# Side-chain substitutions in a minibinder against a CGNR zinc finger protein

The target was a CGNR zinc finger domain-containing protein from Bacillaceae.

Target sequence: MNENIETVLSFLNTWEISNRDRVPFENLSTPQALQQFIQTHLGLTNSIDSLDEVRNFRNDLRSSIQTDLEEMINEWLIVRKIVPRVSHAMGKFKLGFSAPSKESVIDQVLIATLETIQDGDINRIKSCPDCKYFFFDKSKSNTKKWCSMNKNSPTGRACGTIAKVRRHREKNKK

Starting binder sequence: SPNYYGEFKKMDADQIAAKIEELGAQEDTDDVRIQLYYLIIASRHHAGQNPEYKEFIKEAKEILQ

A model of the two together, with the target as the first chain:
């Protein structure tokens, strides 16, 4: 799993529901929490973005990435002035993307999302139906529906357990 | 660059409605379009609880196209 996918997933999961107690938790609760996120996951010392705009972008991305990503991301690309960037290295031209500032978490996550789309991997970023946690589907057929069962262990219920129990009961009734 | 997101996020529904009318009356410039897109983005936060903001988003999109 590449760095862009890790960036997108870690950002999406700054809002989460514990599988154990099903209580929502906002990890971007203060400017200090945002600061820790950008330093840990982006290696940045600061971000020019307000906490409110960052959380709004996270929420837009969470709601749209599996459905109508096209409209939402194009709106943000326009307002953030993200542009294509051509580079030449190792004898190859490469198409990338650039932002007005590297000190913006929104712009860095936008670029990571664009590069994930370009690599053909965006459809493998999925939300777990049970806990709404975002994961990357590494399966050959791109058919995984639930996050890792050990993600919220050792003492919580694994995601997908309810669906598996229901299918087993339905088989045994027939 | 101005902080349009911060500006529009602070506005109440009457202020947003007035801003849409103001922007719709202006020349179609890049800056006006950026303001309309930020208005859509800022309004989306409220639209889940206030259906009036869904109408604001619709109106802003009509001006853009």
């Amino acid at each position: 799993m590449n760095e862009n996918i890790e960036t997108v997933l870690s950002f999406l999961n700054t809002w989460e529901i514990s599988n154990r107690d099903r209580v929502p938790f906002e990890n971007l609760s203060t400017p200090q929490a945002l600061q820790q996120f950008i330093q840990t996951h982006l290696g940045l010392t600061n971000s020019i973005d307000s906490l409110d705009e960052v959380r709004n972008f996270r929420n837009d991305l969470r709601s749209s990435i599996q459905t109508d990503l096209e409209e939402m991301i194009n709106e943000w690309l326009i307002v953030r002035k993200i542009v294509p960037r051509v580079s030449h290295a190792m004898g190859k031209f490469k198409l990338g993307f650039s932002a007005p500032s590297k000190e913006s978490v929104i712009d860095q996550v936008l670029i990571a999302t664009l590069e994930t789309i370009q690599d053909g991997d965006i459809n493998r970023i999925k939300s777990c139906p049970d806990c709404k946690y975002f994961f990357f589907d590494k399966s050959k057929s791109n058919t995984k529906k639930w996050c890792s069962m050990n993600k919220n262990s050792p003492t919580g219920r694994a995601c997908g357990t309810i669906a598996k129990v229901r299918r087993h009961r339905e088989k045994n009734k027939k | 660059s101005p902080n349009y997101y911060g500006e529009f996020k602070k506005m109440d529904a009457d202020q947003i409605a007035a801003k849409i009318e103001e922007l719709g009356a202006q020349e179609d410039t890049d800056d006006v379009r950026i303001q309309l897109y930020y208005l859509i983005i800022a309004s989306r936060h409220h639209a889940g609880q206030n259906p009036e903001y869904k109408e604001f988003i619709k109106e802003a999109k009509e001006i853009l196209q």

Every structure and binding outcome here was predicted by computation, and none came from an experiment.

## Helix 3 and the target surface opposite it

Let's begin on the binder's third helix with H45→Q, which replaced a histidine that only grazed the target's N56. With this substitution, the binder's predicted hold on the target tightened, and the mutant became the baseline, the design to beat and build on. Glutamine touched N56 just as lightly, but the binder's Y5 gained a hydrogen bond to that residue, so the benefit may have been indirect.

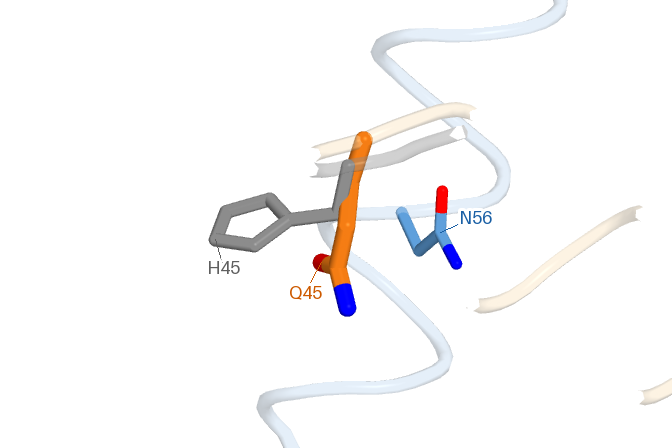
H45→Q beside target N56, with the old side chain in gray, the new one in orange and the target in blue. Here and below, any dashes link polar atoms that lie close in one sampled model; the text counts only contacts that most of the models share.

Next, Y38→A removed a tyrosine that hydrogen-bonded to the target's E53 and R80 and rested against E53 and V79. Predicted affinity declined from the baseline. Alanine kept only the V79 contact, and the binder's Y5 traded D52 and N56 packing for the target's W76. A methyl group was probably too short to bridge this partly polar, partly greasy patch.

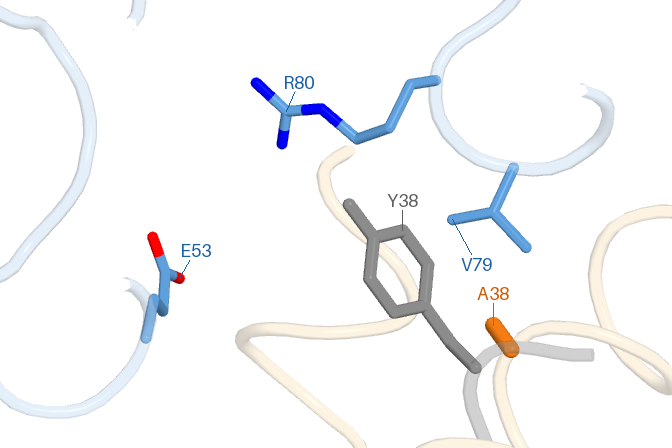
Y38→A with target residues E53, V79 and R80.

Q45→L put leucine where glutamine had brushed the target's N56. The computed effect on affinity was strongly detrimental, so glutamine stayed. Leucine packed against N56, while the binder's Y5 lost its hydrogen bonds to the target. Notice that closer contact did not help: a hydrocarbon may be a poor partner for an asparagine amide.

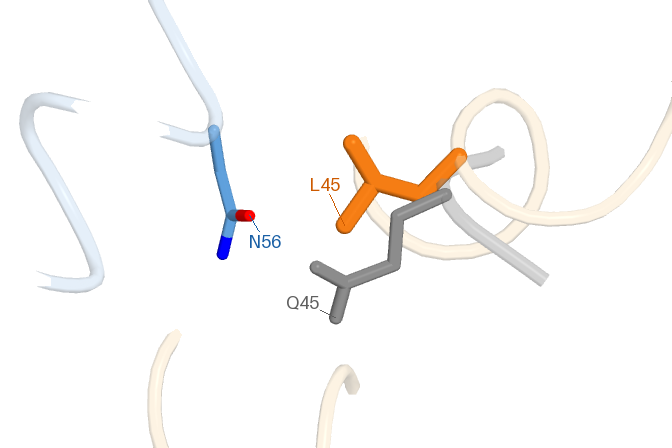
Q45→L beside the target's N56.

R44→K exchanged one positive residue for another, where arginine had formed salt bridges with the target's D60 and E75. The prediction was that this could leave the binder far less potent than the baseline. Lysine retained only the E75 bridge, and the binder's Y5 and I41 lost hydrogen bonds. Arginine's broad guanidinium group likely spanned two carboxylates in a way that a single amine could not.

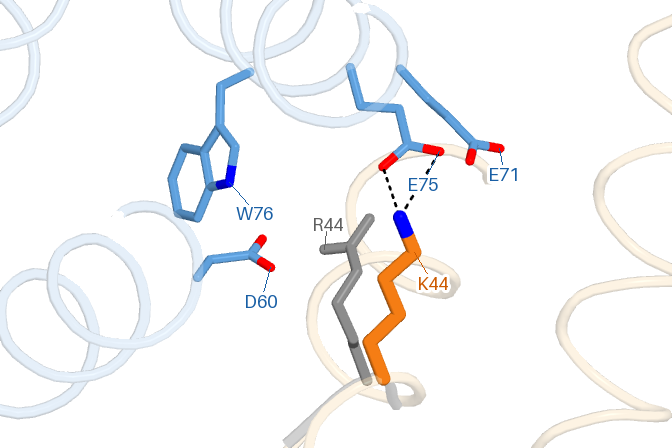
R44→K among target residues D60, E71, E75 and W76.

Y37→H gave a smaller ring to a position where tyrosine lay against the target's E75 and I78. The effect on modelled binding was negative. Yet histidine kept both contacts, hydrogen-bonded to E75 and also reached the target's V79, so the contacts did not explain the result.

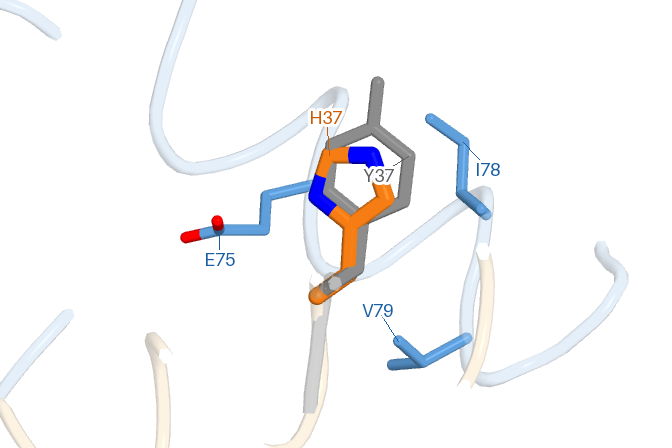
Y37→H with target residues E75, I78 and V79.

## Helix 4 and the tyrosines of helix 3

Now to the binder's fourth helix, where E59→R reversed the charge of a residue with no lasting target contact. The predicted grip tightened, and R59 joined Q45 in the baseline. Arginine found no steady partner either, although binder K9 gained a salt bridge to target D52 and binder I34 met target V79. One possibility is that a more positive binder suited this acidic surface at a distance.

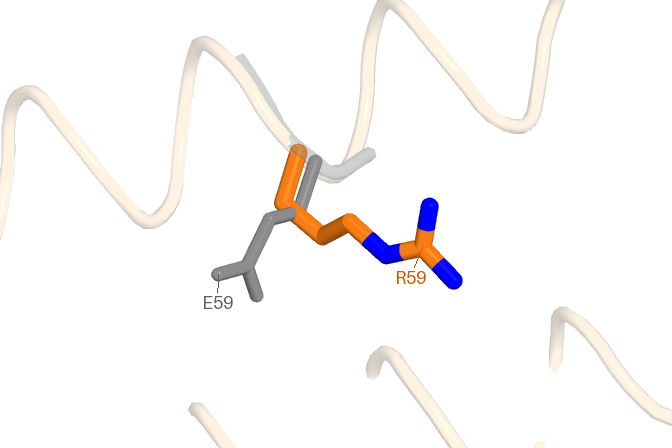
E59→R, with no target residue near enough to be drawn.

Y38→A was then applied to this new baseline, in which the tyrosine hydrogen-bonded to the target's E53 and leaned on E53 and V79. Computed affinity fell far below the baseline. Alanine again touched only V79, and the binder's I34 lost its contact there. On both backgrounds, the missing ring and hydroxyl were the likely cost.

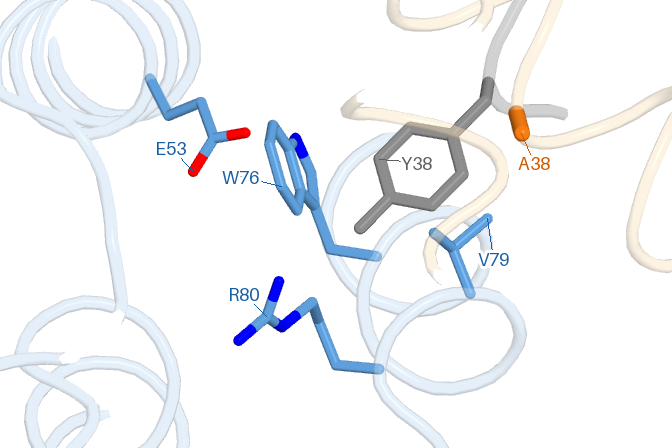
Y38→A with target residues E53, W76, V79 and R80.

Next door, Y37→M replaced the ring lying on the target's E75 and I78 with a flexible chain. The expected effect on affinity was severely detrimental. Methionine held on to I78 alone, suggesting that being hydrophobic could not make up for losing tyrosine's broad, flat shape.

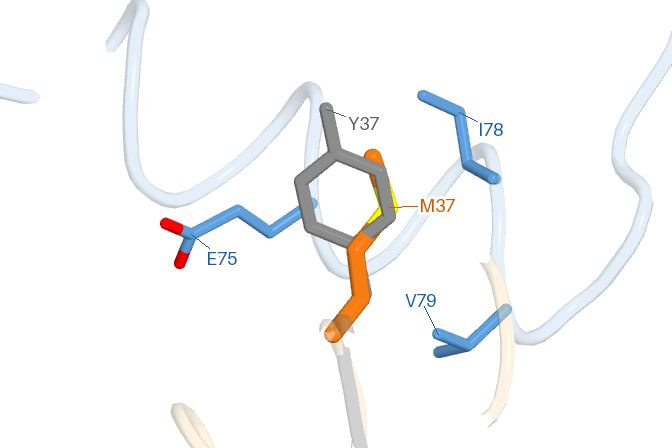
Y37→M facing the target's E75, I78 and V79.

Back on helix 4, K61→N changed a lysine that formed a salt bridge with the target's E71. By prediction, this could make the binder much less potent than the baseline. Asparagine scarcely reached E71, and the binder's Y5 and Y38 each lost a contact. Presumably the position needed lysine's charge, its length or both.

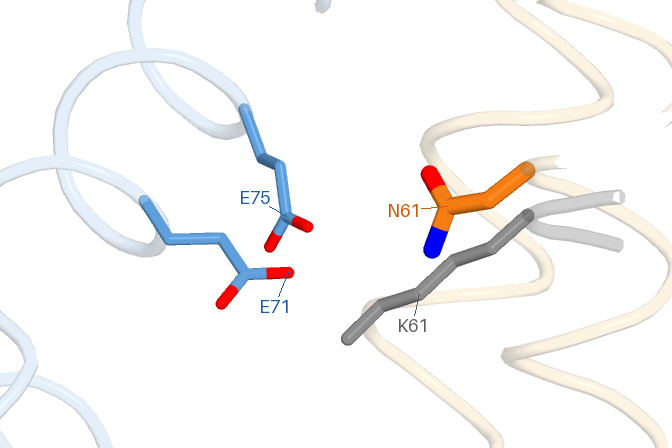
K61→N with target residues E71 and E75.

## The surface around the target's E75 and W76

I41→Q altered a helix 3 isoleucine that nestled against the target's W76 and V79 and made a backbone hydrogen bond to its N56. The predicted effect on binding was strongly negative. The mutant could not be placed reliably on the target, so I have no new contacts to describe. A polar amide was probably unwelcome on that hydrophobic patch.

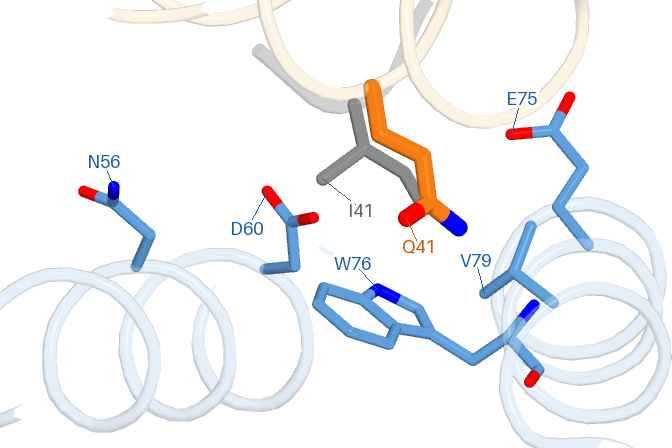
I41→Q among target residues N56, D60, E75, W76 and V79.

What about I41→V, which trimmed one carbon from the same side chain on the target's W76 and V79? The modelled hold loosened greatly. Valine kept W76 and the backbone hydrogen bond but lost V79, as did the binder's I34. That one carbon seemed necessary to fill the space.

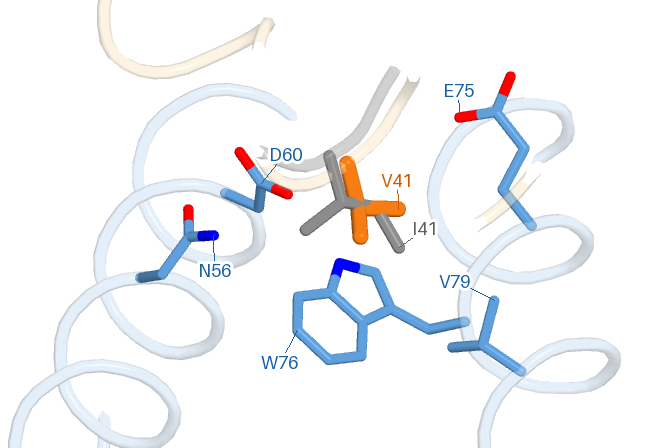
I41→V with the target's N56, W76, V79 and their neighbors.

R44→Y put an aromatic ring in place of the arginine that bridged the target's D60 and E75. Predicted affinity dropped steeply from the baseline. The binder shifted, with tyrosine lying against the target's E71 and M72 and hydrogen-bonding to the E71 backbone. Losing both salt bridges apparently removed an anchor that had set the binder's position.

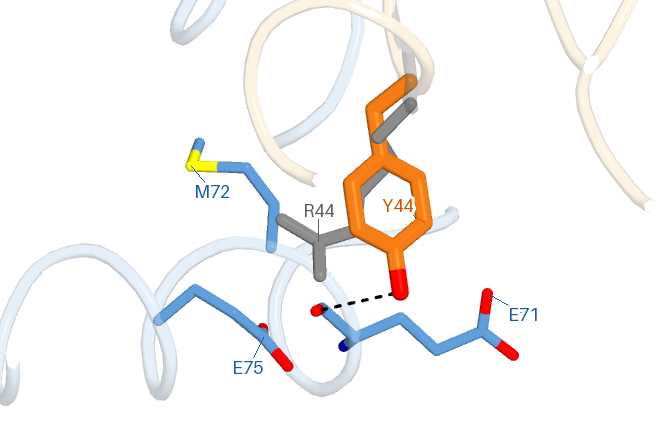
R44→Y near target E71, M72 and E75, with the baseline binder overlaid on the mutant's pose.

Y37→E introduced an acid where tyrosine had covered the target's E75 and I78. The computed effect on affinity was detrimental. Glutamate touched the target's I78 and V79 but no longer E75, and the binder's Y5 lost contact with target D52 and E53. Repulsion from E75 may have added to the loss of the ring.

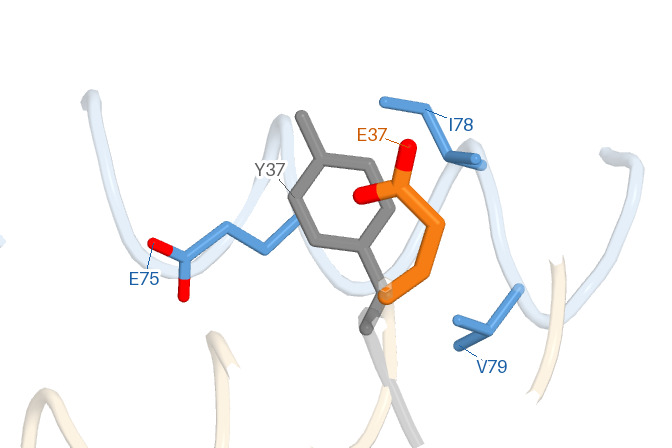
Y37→E with target residues E75, I78 and V79.

## Helices 1 and 3 across the site

On the binder's first helix, Y5→K replaced a tyrosine that lay across the target's D52, E53 and N56, hydrogen-bonding to N56 and the D52 backbone. The models suggested a binder far less potent than the baseline. No trustworthy bound arrangement emerged. Even with acids nearby, a positive charge apparently could not stand in for the ring.

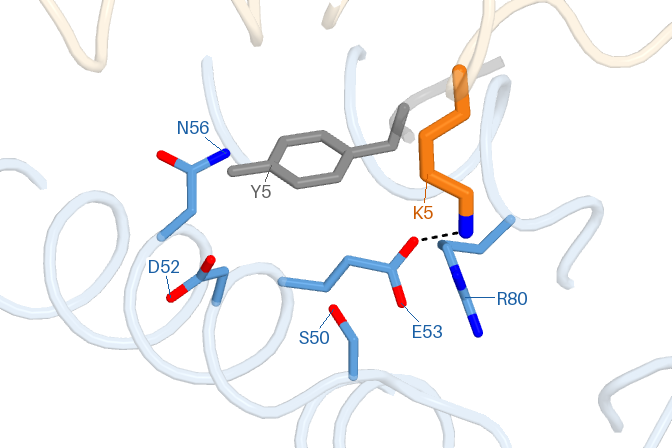
Y5→K among target residues S50, D52, E53, N56 and R80.

I41→M brought a longer, unbranched side chain to isoleucine's place against the target's W76 and V79. Its effect on predicted binding was sharply negative. Methionine touched both and added the target's E75, but the backbone hydrogen bond to target N56 disappeared. Taken with glutamine and valine, this suggested a need for isoleucine's particular size and shape as well as its hydrophobicity.

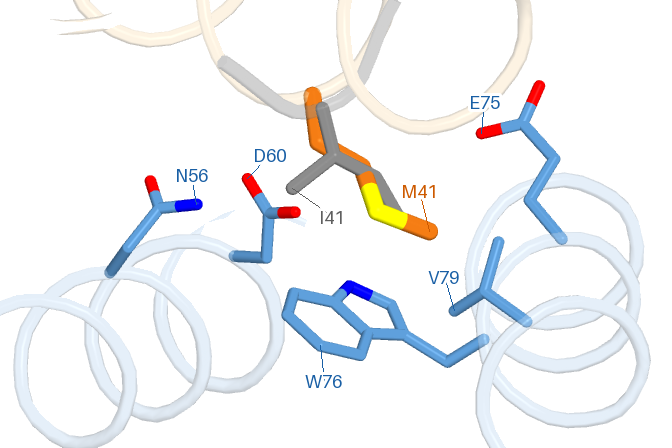
I41→M with target residues N56, D60, E75, W76 and V79.

Y5→F removed just the hydroxyl from the tyrosine that packed and hydrogen-bonded around the target's D52, E53 and N56. The predicted hold was essentially unchanged, and the baseline kept tyrosine. Phenylalanine preserved the packing without either hydrogen bond. So the ring probably did most of the work, and we should be wary of blaming earlier declines on those lost bonds.

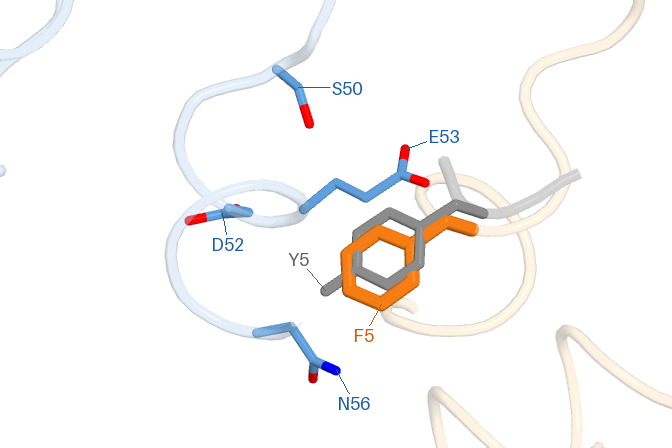
Y5→F with target residues S50, D52, E53 and N56.

Also on helix 1, K9→S shortened a lysine that touched the target's D52 and formed a salt bridge with it. Predicted affinity improved over the baseline, and S9 was carried forward. Serine made no persistent target contact, so the contacts left the gain unexplained. In general, though, a salt bridge may not repay the cost of desolvating and immobilizing a lysine.

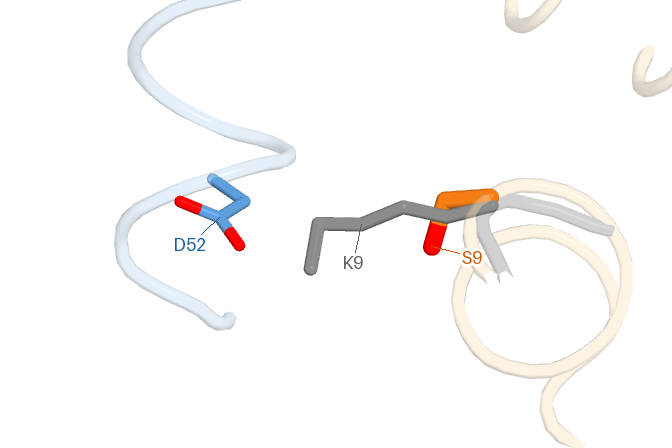
K9→S beside the target's D52.

Y38→I placed a branched hydrocarbon where tyrosine hydrogen-bonded to the target's E53 and rested on its V79. The expected effect on affinity was detrimental. Isoleucine kept V79 but offered nothing to E53, and the binder's Y5 and I34 lost packing contacts. As with alanine, touching V79 alone seemed insufficient.

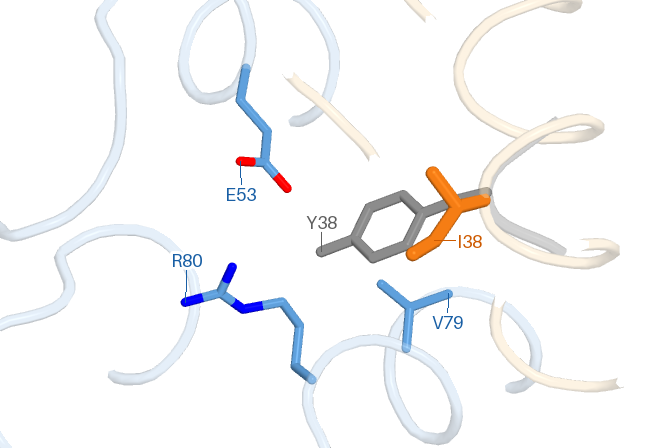
Y38→I with target residues E53, V79 and R80.

R44→M substituted a long, neutral side chain for the arginine paired with the target's D60 and E75. The effect on computed binding was heavily negative. The mutant had no dependable placement on the target. Like lysine and tyrosine, methionine presumably could not hold both acids at once.

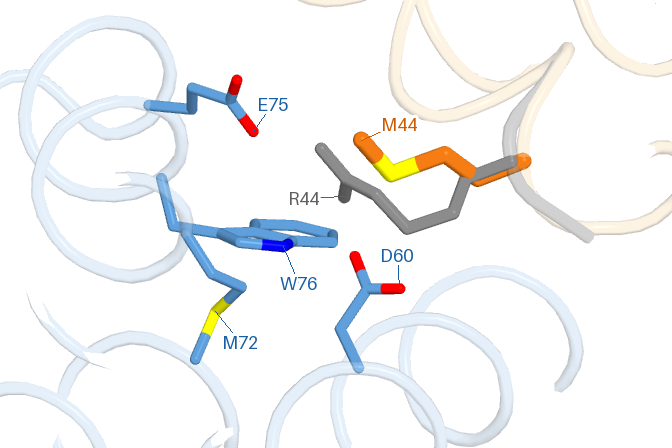
R44→M near target D60, M72, E75 and W76, with the mutant overlaid on the baseline's pose.

## The interface as a whole

The best design overall carried H45→Q, E59→R and K9→S. It was predicted to bind far better than the starting binder, and its interface was modelled with confidence.

Final binder sequence: SPNYYGEFSKMDADQIAAKIEELGAQEDTDDVRIQLYYLIIASRQHAGQNPEYKEFIKRAKEILQ

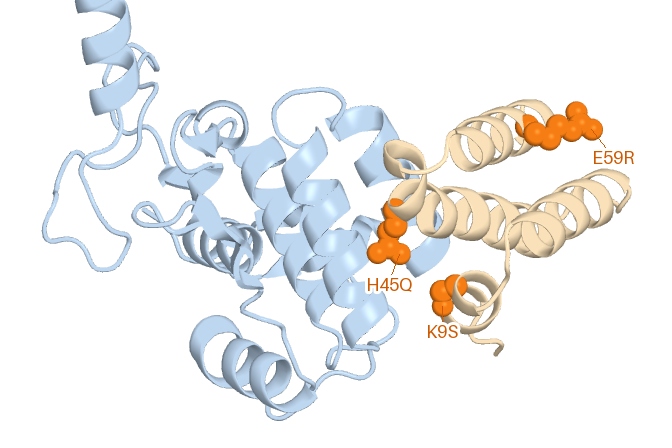
The final complex, with the target in pale blue, the binder in pale orange and the substituted side chains S9, Q45 and R59 as orange spheres.

So what did this target want from a binder? On helix 3, the predictions favored arginine at 44 to bridge the target's D60 and E75, and isoleucine at 41 to fit its W76 and V79. They favored tyrosine at 37, lying on the target's E75 and I78, and at 38, linking its E53 and V79. On the other helices, they called for an aromatic ring at 5, either tyrosine or phenylalanine, against the target's D52, E53 and N56, and lysine at 61 to reach its E71.

Around those anchors, the predictions preferred glutamine at binder position 45, serine over lysine at 9, and arginine over glutamate at 59. They disfavored leucine at 45, lysine at 5, asparagine at 61 and every replacement tried at 37, 38, 41 and 44, even the conservative ones. The approach they favored was to preserve the anchors' shape and charge and adjust the surrounding positions, without assuming that an extra contact means a better design.